Mutating a minibinder against a Bacteroidota Ryr domain protein

The starting design was a 69-residue, four-helix minibinder modelled against a ryanodine receptor Ryr domain-containing protein from Bacteroidota, possibly a single domain of it. All structures and binding effects here were computed, not measured.

Target sequence: MLNPEETEAQFEQRWWELMNQMRERFGKKPDLNALLLLIGVQELGQGAGPFTKEQKQDLMHIATCRLFSLSGYYEQEFVDEDGWPHYKLIRPVPFSNLKEQERMLKWHMLEYFDAFLREEE

Starting design: SPSFSRYPAEDFELFYSIMKMDQGLSEDEEIDFDEFFDSEDGSTFEIVDKIIEEAAKKGESVLSFLFFN

Here is the predicted structure of the unmutated complex.
């Protein structure tokens, strides 16, 4: 468990509340793929779209790296000439099973969005 | 970058693992990204595209647009 002081019920409540905050503008609860793409676009910080399918893959990759950099698995190495960030793998993310992998992703998203919302306040 | 490839293939390991989880694919299976982006009911990625466009029109980040009026 990424935060040993947090119960499963508390984790699920945080996730539910976050999804509900986005529901108004998104029109429904966004799925994990939508969130990855949105985070990638946020991190790129440029462009009005539409992005190509290859660019969407790159953006979702950026999001994954950014999220897992919060726990030290990735580190931003440089930003290229076109403004796209590049990450270096520092240590492998432990993969126990699909359920744990999904929980790790959600936890990093919660931390990412919480940090964003605090800075905007 | 001098080539089309922006990111080395090994950088995508975690992303591919997450995507295979989402698609119910085993470690040995390949992701068909053309089908992935086309097989959504047409609402999820279209919604994201609209959010990106609207945020840009307002000069806002996508998350600022998503969370604030």
């Amino acid at each position: 468990m990424l935060n040993p002081e947090e119960t499963e019920a508390q984790f699920e409540q945080r996730w539910w509340e976050l999804m509900n905050q986005m529901r108004e503008r998104f029109g429904k609860k966004p799925d994990l793929n939508a969130l990855l793409l949105l985070i990638g676009v946020q991190e790129l910080g440029q462009g009005a779209g539409p992005f190509t399918k290859e660019q969407k893959q790159d953006l979702m990759h950026i999001a994954t790296c950014r999220l897992f950099s919060l726990s030290g698995y990735y580190e931003q190495e440089f930003v290229d000439e076109d403004g796209w960030p590049h990450y270096k793998l520092i240590r492998p993310v432990p993969f126990s099973n699909l359920k744990e992998q999904e929980r790790m992703l959600k936890w990093h998203m919660l931390e990412y969005f919480d940090a964003f919302l605090r800075e905007e306040e | 970058s001098p080539s089309f490839s922006r990111y080395p293939a090994e950088d995508f390991e975690l992303f591919y693992s997450i995507m295979k989880m989402d698609q119910g694919l085993s470690e040995d299976e390949e992701i068909d990204f053309d089908e992935f982006f086309d097989s959504e009911d047409g609402s999820t990625f279209e919604i994201v595209d609209k959010i990106i466009e609207e945020a840009a029109k307002k000069g806002e980040s996508v998350l600022s647009f998503l969370f604030f009026n």

The binder's N-terminal loop lay against target W84 to H86, and helix 1 ran past target H61 towards F95 and L105. Helix 2 covered the target helix bearing K53, Q57 and M60. Helix 3 rested on target F26, A34, L37 and V41, while helix 4 met target Q42 and a largely hydrophobic surface including M22, F113 and F116. Each design was made from, and compared with, the best one so far, called the parent sequence.

1. As far as binding the target went, Y7F/K58E was predicted to be neutral. Binder F7 kept the tyrosine's packing against target D58, H61, I62 and H86 but lost the hydrogen bond to the backbone of target P85. In helix 3, K58E removed a positive charge near target R25 without forming a lasting contact. Either both changes mattered little or they offset each other, and neither was kept.

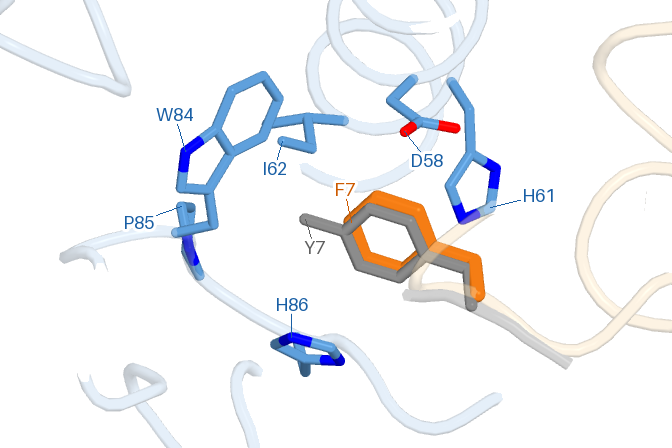
Y7F among target D58, H61, I62, W84, P85 and H86, with the old side chain in gray, the new one in orange and target residues in blue. Here and below, any dashes link polar atoms that lie close in one sampled model; the text counts only contacts that most of the models share.

2. For the R6M/F33Y variant, the modelled interface bound worse. Binder R6 had formed salt bridges with target D80 and D82 and lain against target W84, whereas methionine found no stable partner. In helix 2, binder Y33 stayed against target Q57 and added a hydrogen bond to it. The lost loop contacts seemed the likelier cause, although the mutations were not tested separately. The parent sequence was retained.

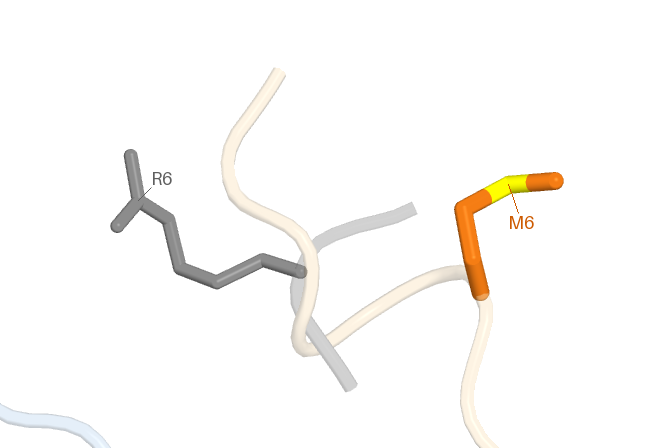
R6M, with the old binder laid onto the new pose and no target residue near enough to be drawn.

3. In comparison to the parent sequence, the binder carrying R6L/I47V showed a loss of predicted affinity. Binder L6 touched target H86 in place of D80, D82 and W84. In helix 3, the shorter V47 still reached target F26 but no longer K28. As in design 2, a poorer result accompanied the departure of binder position 6 from its target site, though the valine may have contributed. Both mutations were dropped.

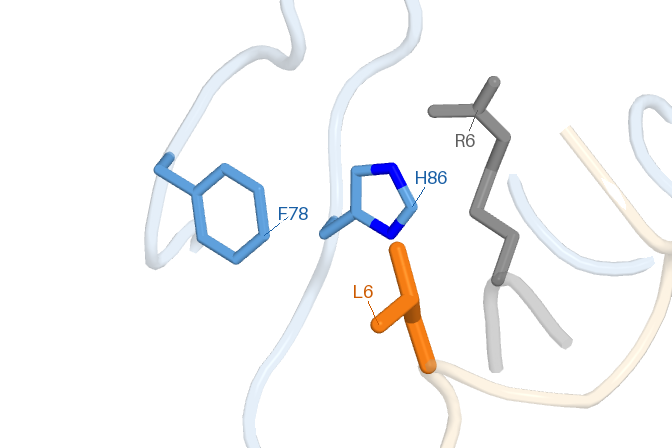
R6L with target F78 and H86, the old binder laid onto the new pose.

4. The modelled complex suggested that E40H/I51L/S64F did not appreciably change binding. E40H removed a negative loop charge near target D31 and made no steady contact in exchange. Binder L51 kept target F26 and added R25. In helix 4, binder F64 leaned on target E120, while binder F68 lost contact with target F116. These exchanges apparently gave no net benefit, and the parent sequence stood.

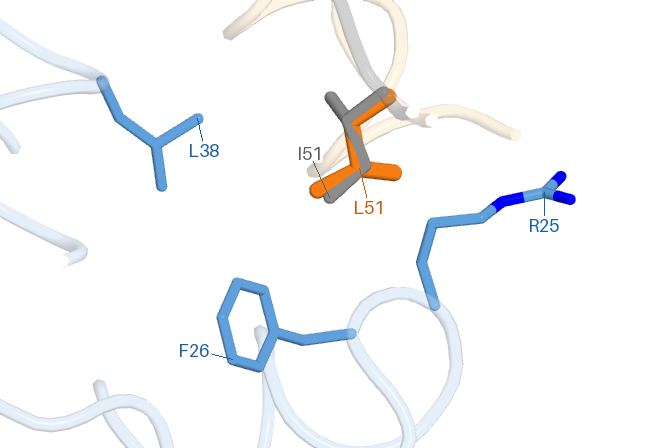
I51L beside target R25, F26 and L38.

5. Applied to this binder, I52A/L63K was predicted to be strongly detrimental to binding. In helix 3, I52 had packed against target V41, A48 and F51, of which alanine reached only A48. In helix 4, K63 kept the backbone hydrogen bond to target Q42 and gained a salt bridge with target E119, but lost the leucine's contacts with target Y112 and F113. The new charge pair probably could not repay the hydrophobic packing lost across both sites. Neither mutation was kept.

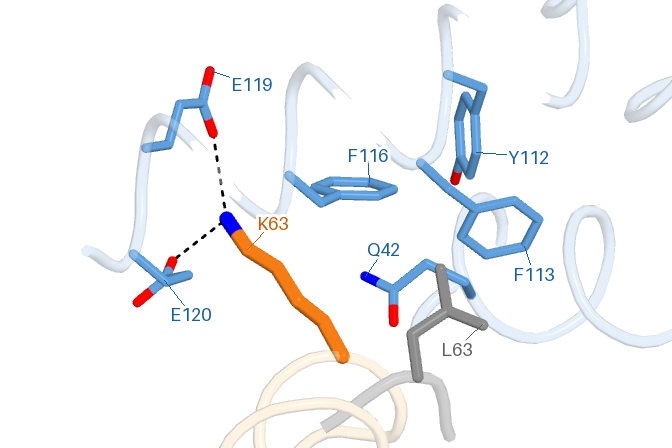
L63K among target Q42, Y112, F113, F116, E119 and E120.

6. For binding to the target, F4N/S17Q was computed to be neutral. Binder loop position 4 only grazed target E54, whether as phenylalanine or asparagine. In helix 1, S17Q traded a hydrogen bond to target Q101 for packing against target F95, plausibly an even exchange. The parent sequence was unchanged.

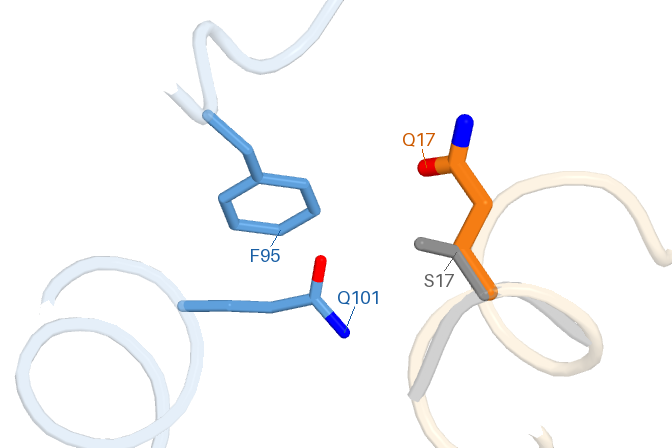
S17Q with target F95 and Q101.

7. The M21Y/V62Y variant was predicted to bind far worse and was discarded. In helix 4, V62 had fitted against target L38, V41 and Q42, with a backbone hydrogen bond to Q42. Tyrosine lost that bond and the L38 contact, reaching target G47 instead. In helix 1, Y21 kept target L98 and E102 but lost Q101. Binder V48 also came away from target F26, suggesting that a ring at position 62 disturbed the neighbouring helix, although M21Y could have shared the cost.

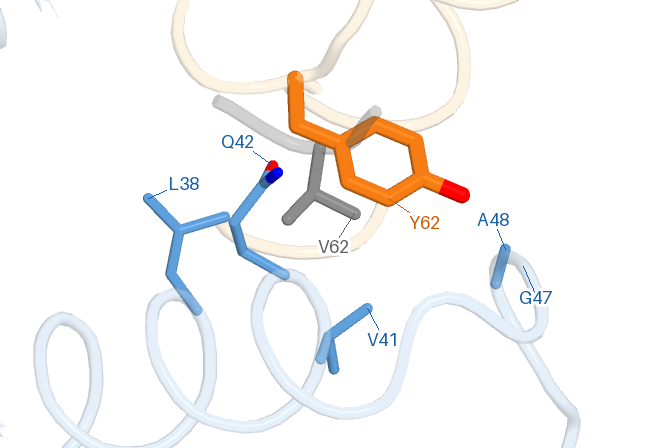
V62Y among target L38, V41, Q42, G47 and A48.

8. Relative to the parent sequence, the binder carrying F45S/F67D showed a large loss of predicted affinity. In helix 4, F67 had nestled among target L18, Q21, M22, F113, F116 and L117, while aspartate merely brushed F116 and L117. In helix 3, F45S replaced packing against target N33 and L37 with a hydrogen bond to target K56. Small polar side chains cover nonpolar surfaces poorly and a carboxylate is costly to bury, so either mutation could have hurt. Both were dropped.

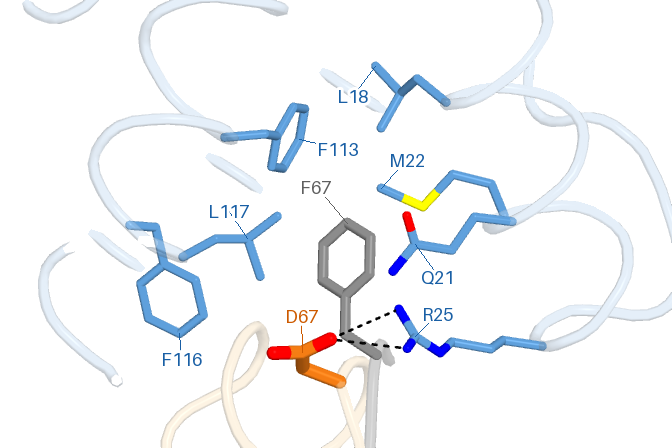
F67D with target L18, Q21, M22, R25, F113, F116 and L117.

9. The modelled complex suggested that D11R/F36S/F68E loosened binding. In helix 1, R11 preserved the backbone hydrogen bond to target H61 and added packing there. In helix 2, F36S gave up target N33 and M60. Binder F68E exchanged packing against target F116, L117 and E120 for a salt bridge with target R25. Removing the aromatic rings probably outweighed the new contacts, and the parent sequence was retained.

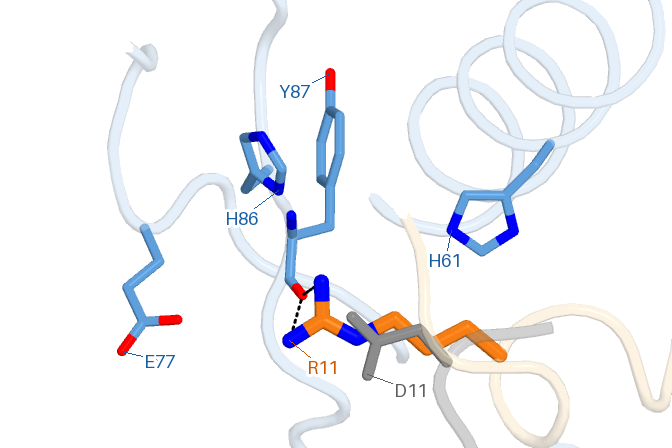
D11R with target H61, E77, H86 and Y87.

10. In this binder, F33H/V62F was predicted to be highly detrimental to binding. Binder H33 hydrogen-bonded to target Q57 but no longer packed against it. Binder F62 kept target L38 and reached M22 and F113, abandoning target V41 and Q42 along with the backbone hydrogen bond. As in design 7, binder V48 lost target F26 and binder T44 lost its bond to target K28. The repetition suggested that position 62 had little room for an aromatic ring. Neither mutation was kept.

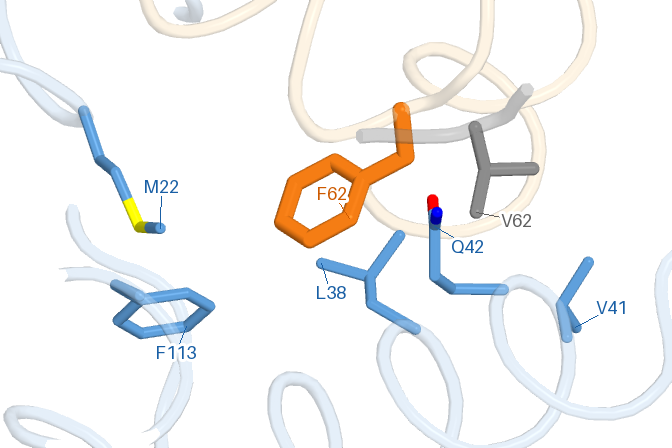
V62F among target M22, L38, V41, Q42 and F113.

11. As far as predicted binding went, E40R/F65Y was neutral. Binder R40, like the earlier histidine, removed the like charge near target D31 without pairing with it. In helix 4, Y65 remained against target R25 and added a hydrogen bond, which may have done little more than replace bonds to water. The parent sequence stood.

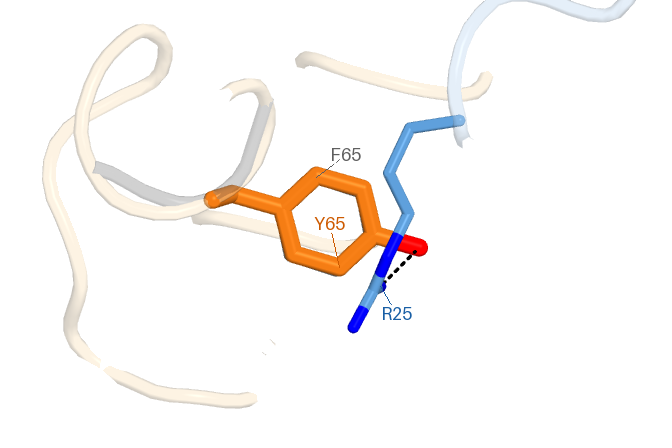
F65Y beside target R25.

12. For the F37H/L63H variant, computed binding was far worse. The binder could not be placed reliably on the target, so no new contacts could explain the result. In the parent sequence, F37 of helix 2 had lain along target K53, K56, Q57 and M60, and binder L63 against target Q42, Y112, F113 and F116. Histidine may have been too polar for one or both sites. The design was discarded.

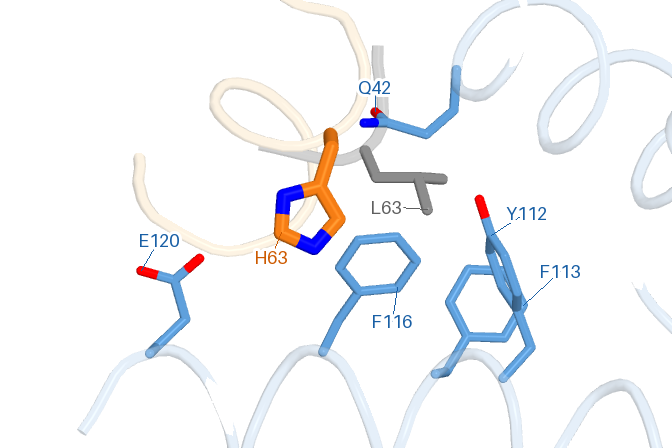
L63H with target Q42, Y112, F113, F116 and E120.

13. Compared with the parent sequence, the binder carrying F33W/I47R showed a gain in predicted affinity. Binder W33 both packed against and hydrogen-bonded to target Q57. Binder R47 kept target F26 and K28, added G27, and formed a hydrogen bond to the F26 backbone. Arginine can pack with its stem while bonding through its tip, which may have offset the nearby positive charge of target K28. The credit could not be divided, and both mutations entered the parent sequence.

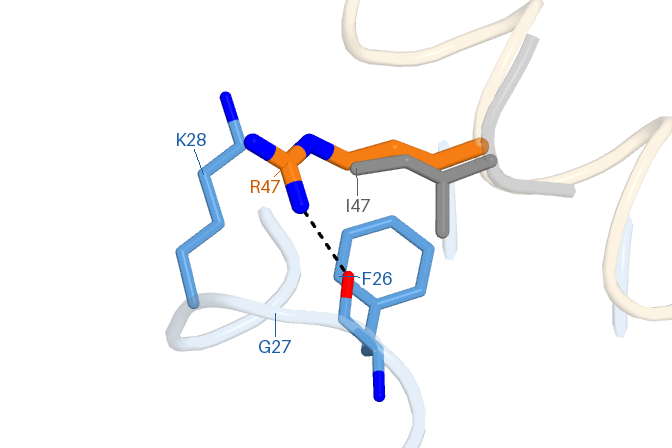
I47R against target F26, G27 and K28.

14. The modelled complex suggested that S17Q/D22R tightened binding over the new parent sequence. In helix 1, D22 had by then only skimmed the target. Arginine packed against target L32, hydrogen-bonded to N33 and formed a salt bridge with E102. Binder Q17 scarcely reached target Q101, and S17Q had been part of neutral design 6, so D22R was the more probable contributor. Binder F12 and F15 also gained contact with target Q57. Both mutations were carried forward.

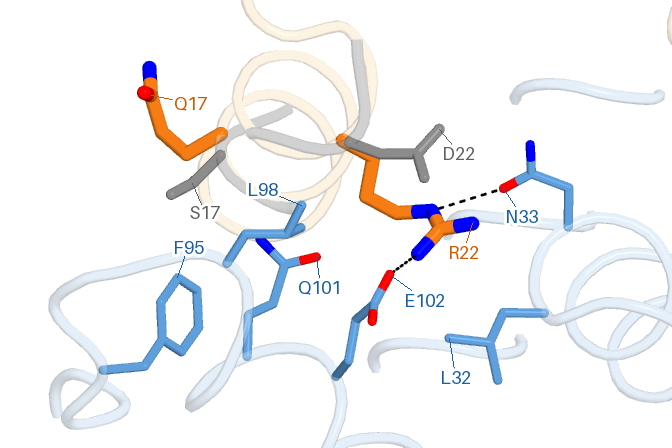
D22R and S17Q with target L32, N33, F95, L98, Q101 and E102.

15. Applied to this parent sequence, F12K/D38E/T44Q was predicted to be beneficial for binding. In helix 1, K12 kept target H61 and swapped packing against target Q57 for a salt bridge with D58. In helix 3, Q44 gave up the threonine's bond to target K28 but hydrogen-bonded to the backbone of target K29 and D31, and packed against target F26, P30, D31 and A34. These gains apparently outweighed losses in helix 2, where D38E broke the salt bridge with target K53 and binder F36 and F37 left target M60. All three mutations were adopted.

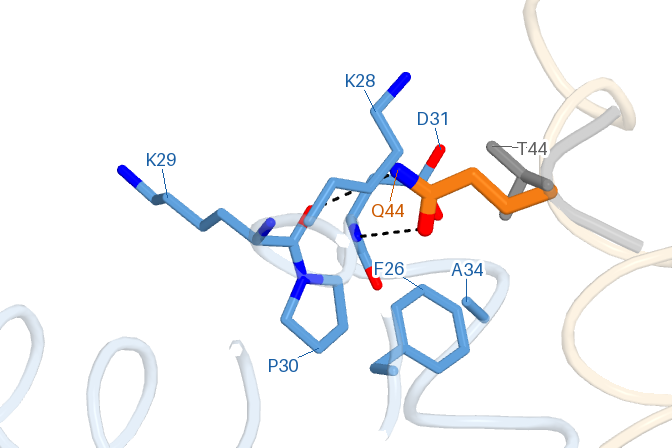
T44Q among target F26, K28, K29, P30, D31 and A34.

16. In terms of binding the target, F67L/N69T was predicted to be neutral. Binder L67 lost target L18 and F113 but held Q21, M22, F116 and L117, adding a backbone hydrogen bond to Q21. The binder's terminal T69 bonded to target E24 in place of R25 and packed against both. Unlike the aspartate of design 8, leucine seemed to preserve enough hydrophobic contact at position 67. The mutations were not carried forward.

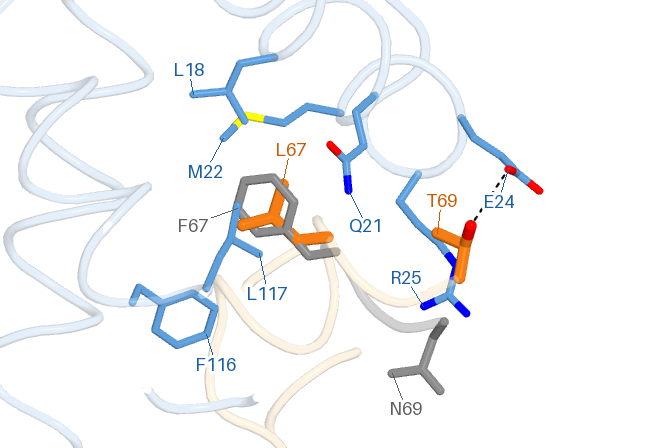
F67L and N69T with target L18, Q21, M22, E24, R25, F116 and L117.

17. For the F4E/R6Y variant, the modelled interface bound about as well as before. Binder E4 only brushed target E54 and D58. Binder Y6 lost the salt bridges with target D80 and D82, yet kept the packing against target D82 and W84 and the backbone hydrogen bond to target D58. Since methionine and leucine had both lost target W84, that packing may have mattered more than charge, although the parent sequence and accompanying mutations differed. Neither mutation was kept.

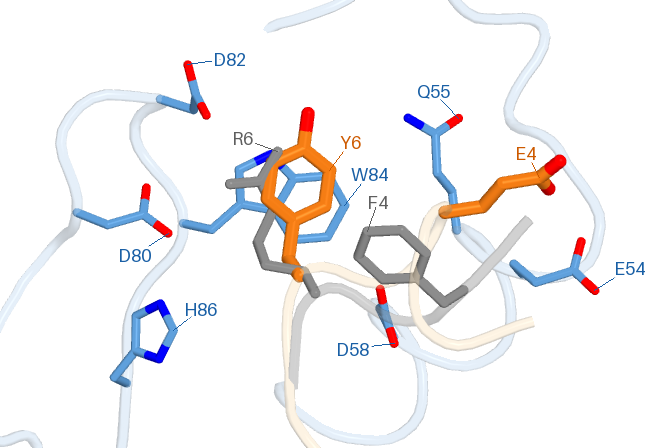
R6Y and F4E with target E54, Q55, D58, D80, D82, W84 and H86.

Design 15 was the best overall, carrying F12K/S17Q/D22R/F33W/D38E/T44Q/I47R. It was predicted to bind far better than the starting design, and its interface was modelled with confidence.

Final design: SPSFSRYPAEDKELFYQIMKMRQGLSEDEEIDWDEFFESEDGSQFERVDKIIEEAAKKGESVLSFLFFN

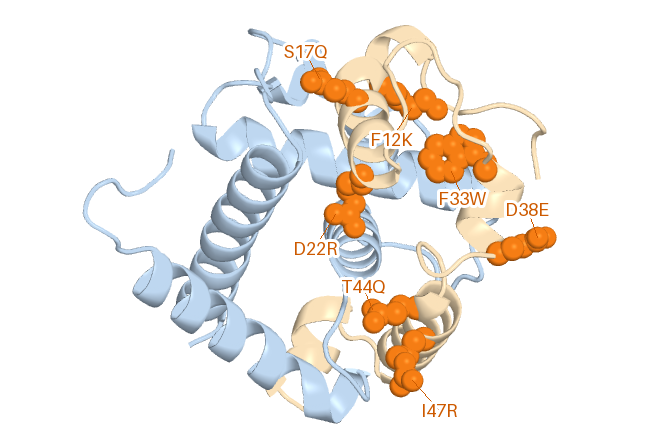
The whole final complex, with the target in pale blue, the binder in pale orange and side chains that differ from the start as orange spheres.

The predictions favored a binder that preserved its hydrophobic packing and added long polar side chains around it, although every preference was inferred from combined mutations. In helix 4, that meant a compact valine at 62 beside target V41 and Q42, leucine at 63 against target Y112 and F113, and phenylalanine or leucine at 67 against target M22, F116 and L117. Binder F36, F37, F45, I52 and F68 were best left large and nonpolar. Position 6 suited a side chain able to lie against target W84, as arginine and tyrosine did. Binder L14, F15 and V48 also supplied packing but were never varied.

Predicted gains came with glutamine at 44 and arginine at 47 bonding to the target backbone between F26 and D31, lysine at 12 and arginine at 22 pairing with target D58 and E102 respectively, and tryptophan at 33 against target Q57. Designs that removed like charges at binder 40 or 58 brought no evident benefit. The predictions disfavored aromatic rings at 62, methionine or leucine at 6, and small or polar replacements at the hydrophobic positions, even when these offered a new salt bridge or hydrogen bond.